Designing a nanobody against holo-[acyl-carrier-protein] synthase

How can a binder cover a surface where aromatic and aliphatic side chains lie among amides, acids and histidines? Nonpolar groups benefit from burial, but polar groups need new partners when they lose their water. This is the problem posed by a site on Spiroplasma holo-[acyl-carrier-protein] synthase, where helices meet strands and loops.

Target sequence: MSKIGIDIVQIDRIKLEEKYVAQILHPDEYQFFEALTLVEAKKQFLAGRWAAKEAIFKVIDLNIAPKSISIGYKDNKPVVLTDNLSHIEISISHEKDYAVSVALNLVN

Starting nanobody (VHH): QVQLVESGGGLVQPGGSLRLSCAASGFTISDYAMTWVRQAPGKGPEWIADISKDGSRIRDDSTKGRFTISRDNAKNTLYLQMTSLKPEDTALYYCTAVKPLPGDYDNFIFYRGPGTQVTVSS

Computed backbone of the complex, before any changes:
Amino acid sequence: MSKIGIDIVQIDRIKLEEKYVAQILHPDEYQFFEALTLVEAKKQFLAGRWAAKEAIFKVIDLNIAPKSISIGYKDNKPVVLTDNLSHIEISISHEKDYAVSVALNLVN
Amino acid sequence: QVQLVESGGGLVQPGGSLRLSCAASGFTISDYAMTWVRQAPGKGPEWIADISKDGSRIRDDSTKGRFTISRDNAKNTLYLQMTSLKPEDTALYYCTAVKPLPGDYDNFIFYRGPGTQVTVSS
């Protein structure tokens, strides 16, 4: 059964202290986070990753932490790189104050 | 045509040194955050070091100050200086380049090289 999940995160709620960032980001995702210089850009990125991973959790049965999910890029678009989750399709969008993400778990 | 090409790998004895190079073409590395990553067979990727306009950082405690990242913007080349090499440093080493797309923090320009093999063995 195919499933769809959606989540929205308010950007201003994001904390940039390392202990909070480490709860959201997979180690491989730091290369994207550290490429951003502006505080507001870093918050927007983290909000997007949080929304994406929460949306993924709504379409899987696994009990895993957000930092266990690696999201990278293919053709300049975000993709899930974690092995058993690579079939999940995601999209991330931002407005000024919010990040929203959709996850689609397609079953053949 | 955009390319990242790593070189300088090979077979080296424990305690030895290698300098890896990552030559970029088709883009200017000073505009990008550059990263060295390694991956041993059957293991996940391990982020070693990065360099950007804000400075350089070694992220992998296992290298314990043995590795240094640097770049030569005139040669458009990234380097990883490795010293005191150990058998556990055996891996494929590759570089990446990351830059956010203008006005869009959800999308990045991301390039990855094919890597160069480092084998540390007696």
């Amino acid at each position: 059964m195919s499933k769809i999940g959606i989540d929205i995160v308010q950007i201003d709620r994001i904390k940039l202290e390392e202990k909070y960032v480490a709860q959201i980001l997979h180690p491989d995702e730091y290369q994207f986070f550290e490429a951003l210089t502006l505080v507001e850009a870093k918050k927007q990125f983290l909000a997007g990753r949080w929304a994406a991973k929460e949306a993924i959790f709504k379409v899987i049965d696994l009990n895993i932490a957000p930092k266990s999910i690696s999201i990278g890029y293919k053709d300049n678009k975000p993709v899930v790189l974690t092995d058993n989750l690579s079939h999940i399709e995601i999209s991330i969008s931002h407005e000024k104050d919010y990040a929203v993400s959709v996850a689609l778990n397609l079953v053949n | 045509q955009v390319q990242l090409v790593e070189s300088g790998g090979g077979l080296v004895q424990p305690g030895g040194s290698l300098r890896l190079s990552c030559a970029a073409s088709g883009f200017t590395i000073s505009d990008y955050a550059m990263t060295w990553v390694r991956q041993a067979p059957g293991k996940g990727p391990e982020w070693i070091a990065d360099i950007s306009k804000d400075g350089s950082r070694i992220r992998d405690d296992s290298t314990k100050g043995r590795f240094t990242i640097s770049r030569d913007n005139a040669k458009n080349t990234l380097y990883l200086q490795m010293t005191s090499l150990k058998p556990e440093d055996t891996a494929l080493y590759y570089c990446t380049a990351v830059k956010p797309l203008p006005g869009d923090y959800d999308n990045f320009i991301f390039y990855r090289g094919p890597g160069t093999q480092v084998t540390v063995s007696s």

All structures and changes in binding described here come from computation, and none has been checked by experiment. Residues are numbered sequentially along each chain, without an antibody numbering scheme. Each mutant is made from and compared with the baseline, the best nanobody so far.

1. What does V98D/L101H do in CDR3? Result: predicted binding is weaker. In the baseline, Val98 rests against the target's Gln31, Phe32 and Ala35, while Leu101 only grazes its Asn76. The mutant cannot be placed reliably, so its contacts are unknown. Burying a carboxylate beside a phenyl ring is a plausible cost, but either substitution could be responsible.

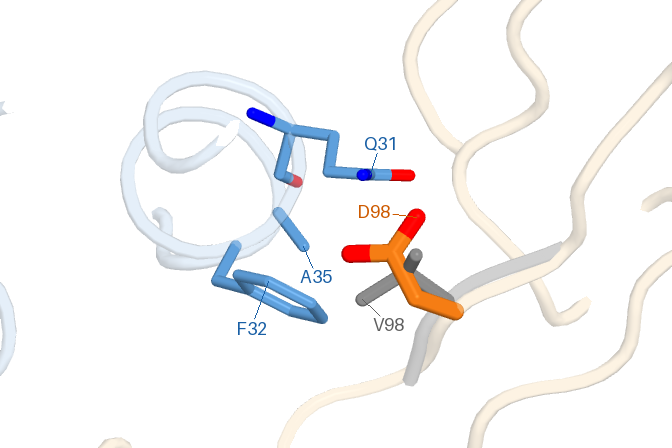
V98D, with the mutant laid onto the baseline's pose, showing the old side chain in gray, the new one in orange and target Gln31, Phe32 and Ala35 in blue. These views use one predicted model apiece and draw its polar contacts as dashes; some don't hold up in repeat predictions, and the text doesn't count them.

2. How does F108Y, which adds a hydroxyl in CDR3, fare? Result: it is predicted to impair binding. Phe108 sits among the target's Phe32, Leu36, Phe45 and Tyr73. No dependable pose emerges for the mutant, but this largely nonpolar cluster may offer a hydroxyl neither room nor a partner.

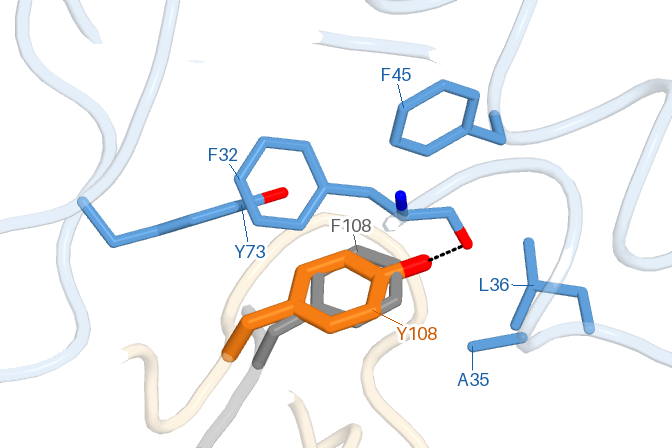
F108Y with target Phe32, Leu36, Phe45 and Tyr73.

3. What follows from R59I in CDR2? Result: the modelled interaction gets weaker. Arg59 lies against the target's Tyr30, and the mutant's placement is uncertain. A short, branched isoleucine may be unable to replace arginine's reach or its charge.

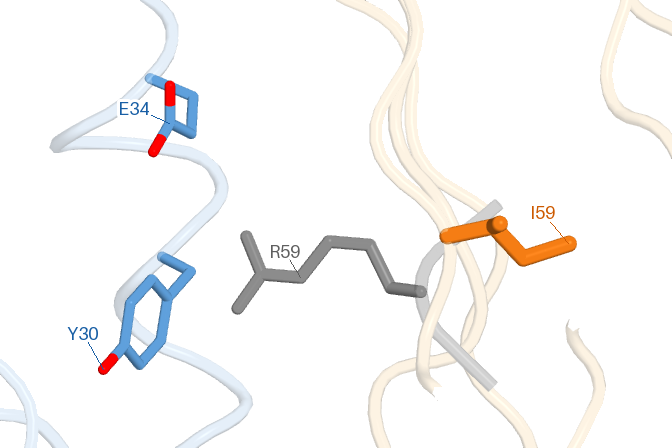
R59I with target Tyr30 and Glu34.

4. What if a CDR3 substitution joins it, in R59I/I109K? Result: the pair is predicted to be damaging. Ile109 makes only glancing contact with the target's Asn76, and the mutant has no trustworthy pose. Since R59I is unfavorable alone, the lysine need not be at fault.

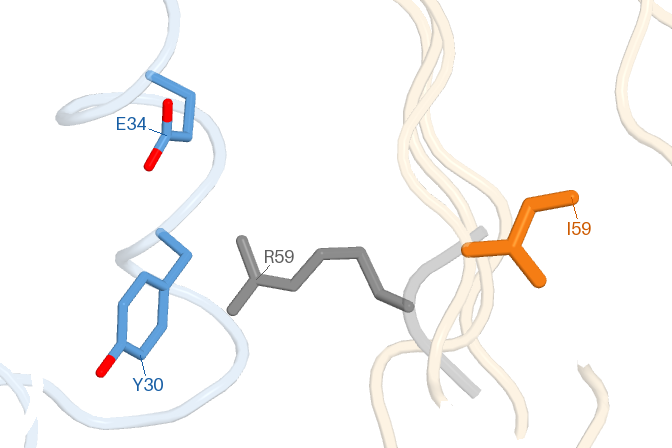
R59I in the double mutant, with target Tyr30 and Glu34.

5. How does CDR3 respond to T96S/N107D? Result: predicted binding is about the same, and the baseline stays. Ser96 retains a hydroxyl and, with it, threonine's hydrogen bond to the target's Gln31. Asn107 skims the target's Tyr73, Asn76 and Pro78, and Asp107 skims only Tyr73. Ala33 and Asp106 lose their packing on target Ala35 and Ile92, respectively, at no evident net cost.

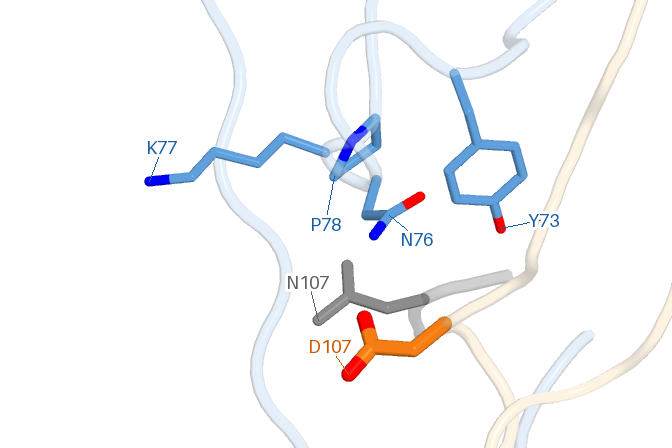
N107D with target Tyr73, Asn76 and Pro78.

6. What happens when F110N exchanges a CDR3 ring for an amide? Result: predicted binding is weaker. Phe110 leans on the target's Phe32. The mutant's arrangement is unresolved, but lost aromatic packing is a reasonable explanation.

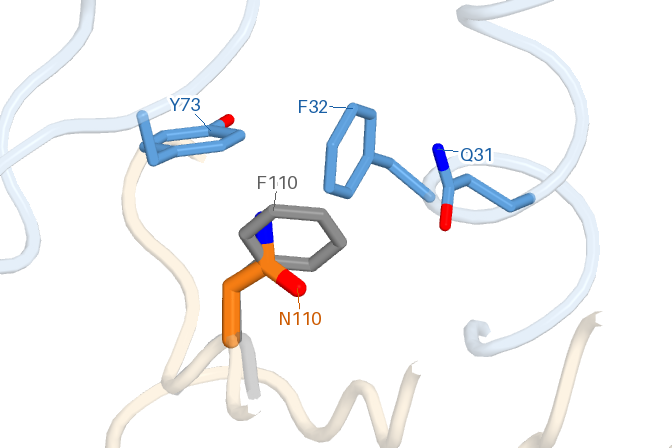
F110N with target Gln31, Phe32 and Tyr73.

7. What is the effect of R57H in CDR2? Result: it is predicted to be tolerated, with no clear gain, and is not kept. Arginine's salt bridge to the target's Glu34 becomes a hydrogen bond from histidine, and framework Trp47 gains contact with target Pro27. The salt bridge therefore seems replaceable.

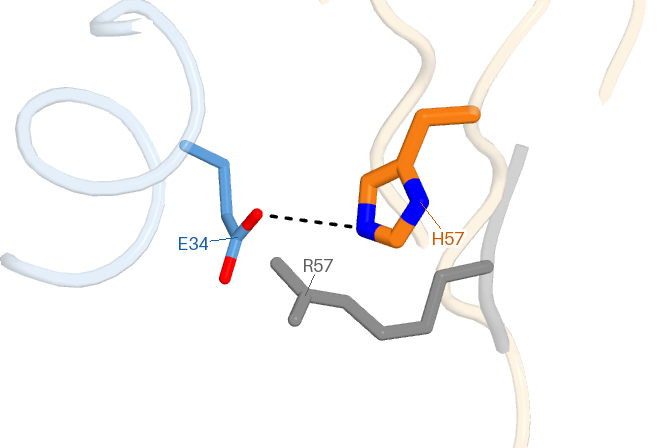
R57H with target Glu34, the baseline laid onto the mutant's pose.

8. What does D54S/P100Q do across CDR2 and CDR3? Result: it is predicted to impair binding. Asp54 has no stable partner on the target, whereas Pro100 touches the target's Leu36. Losing proline's nonpolar, rigid ring may matter, although the mutant yields no reliable complex and neither substitution is tested alone.

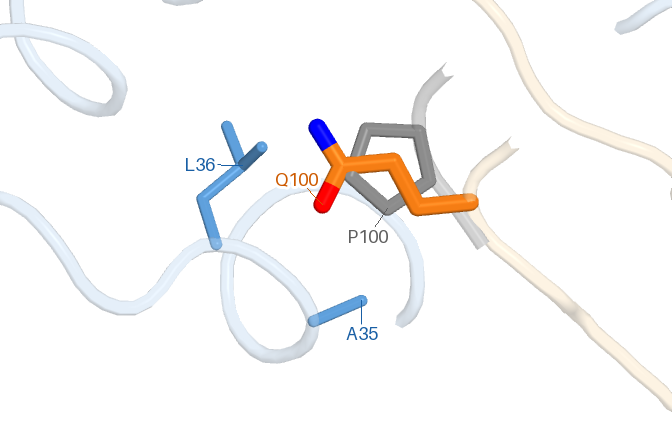
P100Q with target Ala35 and Leu36.

9. How does N107S fare in CDR3? Result: the modelled interaction is essentially unchanged, and the baseline stands. Where asparagine only brushes the surface, serine hydrogen-bonds to the backbone of target Asn76. Other contacts appear too, including a salt bridge from Arg59 to target Glu34. Added contacts do not always bring a predicted gain.

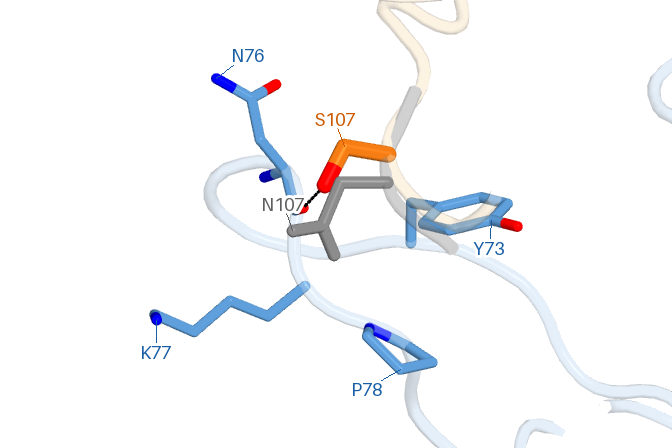
N107S with target Tyr73, Asn76 and Pro78.

10. What comes of D50L in CDR2? Result: predicted binding is much stronger, and this mutant becomes the baseline. Asp50 has no lasting contact, but Leu50 settles against Glu34 and Ala35 on a target helix. Framework Pro45 also meets the target's His26 and Asp28, forming a hydrogen bond between backbones with the latter. Leucine probably helps both by adding nonpolar surface and by removing a negative charge near a target acid.

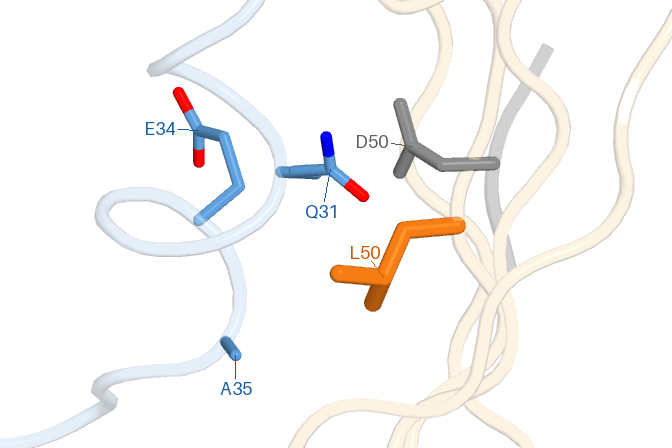
D50L with target Gln31, Glu34 and Ala35.

11. What does Y105I do in CDR3? Result: the modelled interaction gets stronger, and the substitution is carried forward. Isoleucine touches the same target residues as tyrosine: Leu36, Ala41 and Gln44. Pro45 leaves target His26, but target Asn76 gains packing from Leu101 and a main-chain hydrogen bond with Phe108. The smaller side chain may let the loop seat more closely.

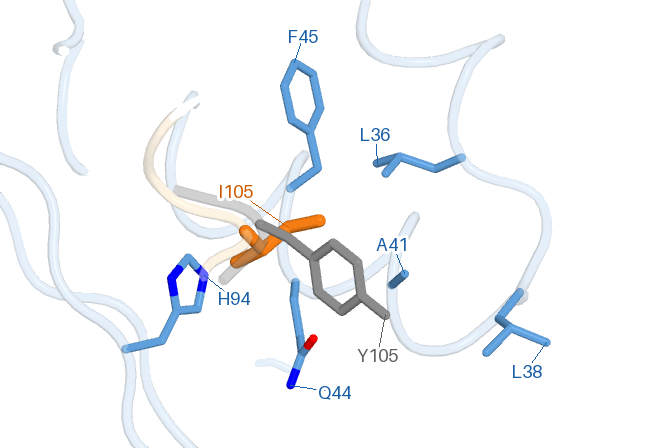
Y105I with target Leu36, Ala41, Gln44 and Phe45.

12. What happens when D106R reverses a charge in CDR3? Result: it is predicted to be severely damaging. Asp106 lies along the target strand at Ile92, Ser93 and His94, hydrogen-bonding to the histidine's backbone and side chain. Arginine contacts target Gln44 and His94 without those bonds, and Phe108 loses its bond to target Asn76. The long cation probably fits this spot poorly.

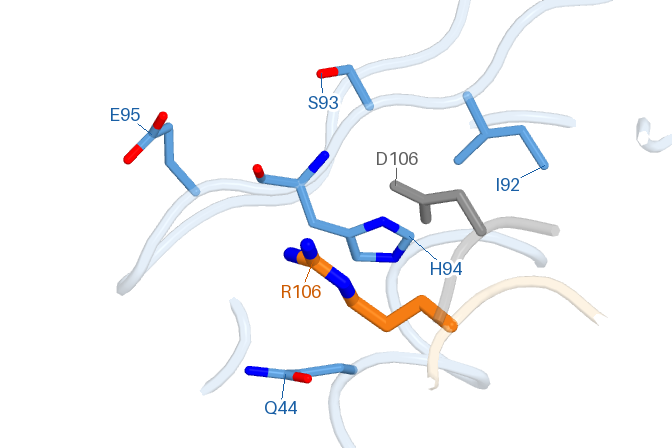
D106R with target Gln44, Ile92, Ser93 and His94.

13. How does D106Q/F110Y fare in the same loop? Result: it is predicted to improve binding, and both substitutions enter the baseline. Gln106 keeps the strand contacts and the bond to the target's His94 side chain, while exchanging a bond to that residue's backbone for one to the backbone of target Gln44. Tyr110 preserves the ring's packing on target Gln31, Phe32 and Tyr73 and adds a hydrogen bond to Gln31. Either substitution, or both, could supply the gain.

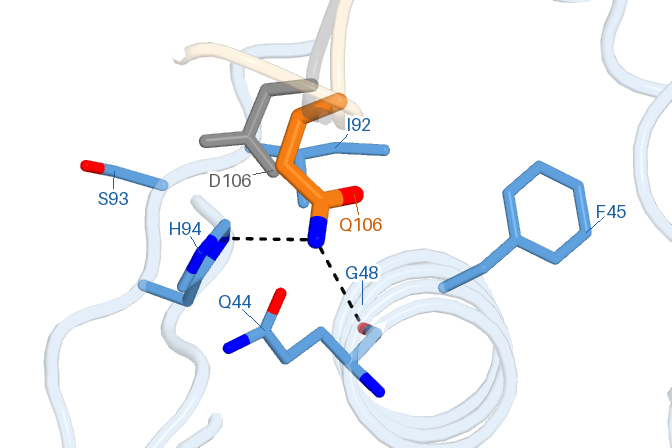
D106Q with target Gln44, Ile92, Ser93 and His94.

14. What follows from P100L/Y110N in CDR3? Result: predicted binding is far weaker. Leu100 scarcely reaches the target's Leu36, against which proline rests. Asn110 still bonds to target Gln31 and touches Phe32 and Tyr73, but no longer packs against Gln31. Gln106 also releases target His94, and Phe108 loses its bond to target Asn76. The earlier F110N suggests that losing the ring contributes, though the shares are unknown.

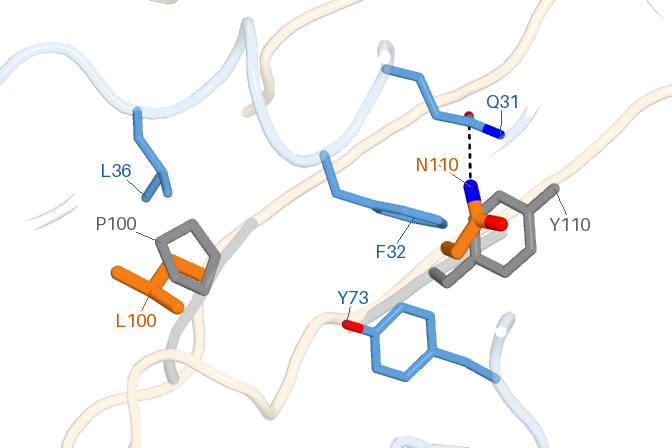
P100L/Y110N with target Gln31, Phe32, Leu36 and Tyr73.

15. What is the effect of T96Q/I109T, also in CDR3? Result: the modelled interaction gets much weaker. Gln96 loses threonine's hydrogen bond to the target's Gln31, while position 109 stays marginal. Contacts shift nearby: Thr35 now bonds to Gln31, but Trp47 loses its backbone bond to target Pro27 and Leu50 leaves target Ala35. The longer glutamine may disturb the fit along this helix, although its effect is not isolated.

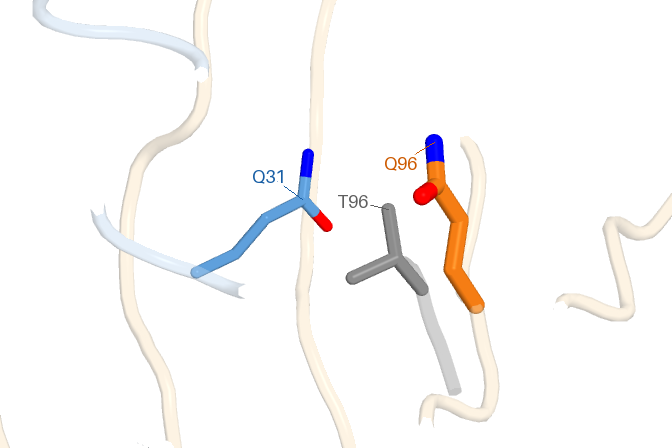
T96Q with target Gln31.

16. How does CDR3 respond to F108L/I109Y? Result: the pair is predicted to impair binding greatly. Leu108 retains contact with the target's Phe32 and Tyr73 but loses Leu36 and Phe45. Tyr109 engages target Asn76 more fully than isoleucine does. A likely reading is that extra contact at the edge cannot repay an underfilled hydrophobic cluster.

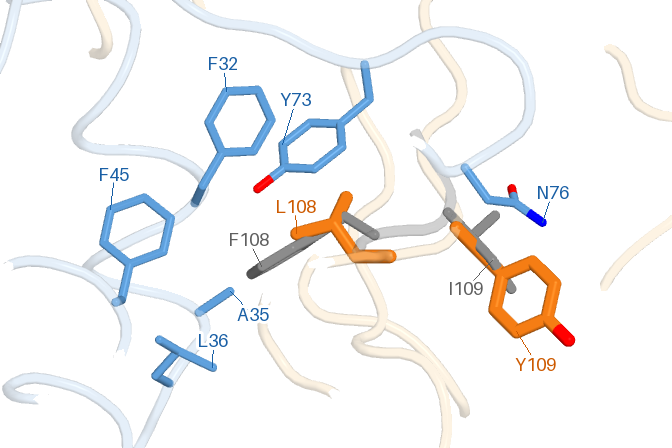
F108L/I109Y with target Phe32, Leu36, Phe45, Tyr73 and Asn76.

17. What comes of I105R in CDR3? Result: predicted binding is much weaker. In this baseline, Ile105 contacts the target's Leu36, Gln44, Phe45 and His94. Arginine gains target Ala41 but gives up Leu36 and Phe45, and the bonds from Gln106 to target His94 and from Phe108 to target Asn76 disappear. A charged group seems ill suited to this nonpolar patch.

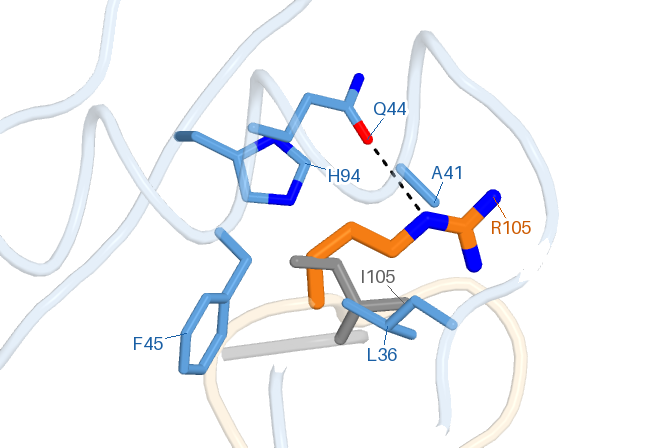
I105R with target Leu36, Ala41, Gln44, Phe45 and His94.

18. What does A33W do in CDR1? Result: it is predicted to be damaging. Tryptophan, like alanine, rests on the target's Ala35, and Thr35 and Pro45 even gain contacts with target Gln31 and His26. The contacts do not explain this outcome.

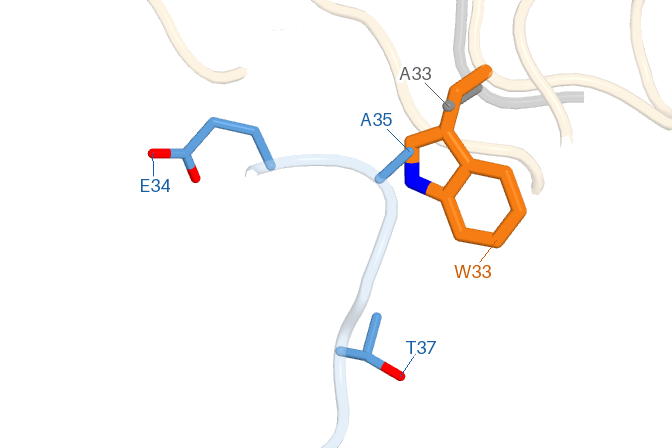
A33W with target Glu34, Ala35 and Thr37.

19. How does I105N fare in CDR3? Result: the modelled interaction gets weaker. Asn105 touches the target's Ala41, hydrogen-bonds to its Gln44 and uses its own backbone to bond to target His94. However, isoleucine's packing on target Leu36 and Phe45 is gone, as is the bond from Phe108 to target Asn76. As with arginine, polar chemistry appears to be a poor exchange for hydrophobic contact here.

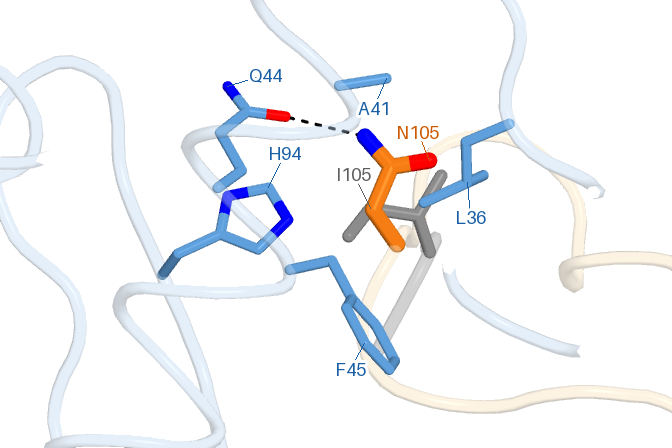
I105N with target Leu36, Ala41, Gln44, Phe45 and His94.

The best design overall is mutant 13, which carries D50L/Y105I/D106Q/F110Y. Its predicted binding is much stronger than the starting nanobody's, and its interface is modelled with confidence.

Final sequence: QVQLVESGGGLVQPGGSLRLSCAASGFTISDYAMTWVRQAPGKGPEWIALISKDGSRIRDDSTKGRFTISRDNAKNTLYLQMTSLKPEDTALYYCTAVKPLPGDIQNFIYYRGPGTQVTVSS

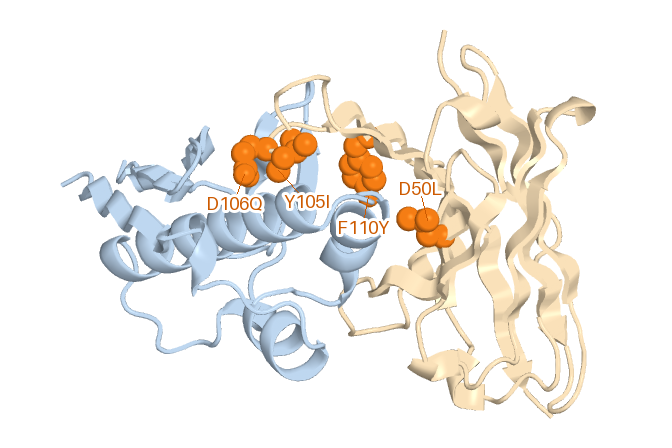
The final complex, with the target in pale blue, the binder in pale orange and the side chains of D50L/Y105I/D106Q/F110Y as orange spheres.

What does this target want from a binder? The predictions favor well-fitted nonpolar side chains over the target's Phe32, Leu36, Phe45 and Tyr73. CDR3 supplies them with phenylalanine at 108, isoleucine at 105 and an aromatic ring at 110, supported by Val98 and Pro100. In CDR2, leucine is strongly favored over aspartate at 50, facing target Glu34 and Ala35.

Around this core, the favored design places neutral hydrogen-bonding groups: Thr96 and Tyr110 meet target Gln31, and Gln106 links target Gln44 and His94. Backbone bonds join framework Pro45 and Trp47 to target Asp28 and Pro27, and Phe108 to target Asn76. Binder positions 57 and 107 accept the substitutions tried, and 96 appears to accept serine.

The predictions argue against arginine at 105 or 106, asparagine at 105 or 110, tyrosine at 108, isoleucine at 59 and tryptophan at 33. Double mutants add less certain warnings against an acid at 98, glutamine at 96, leucine at 108 and replacing Pro100. Above all, they favor adding hydrogen bonds only where the hydrophobic packing is preserved.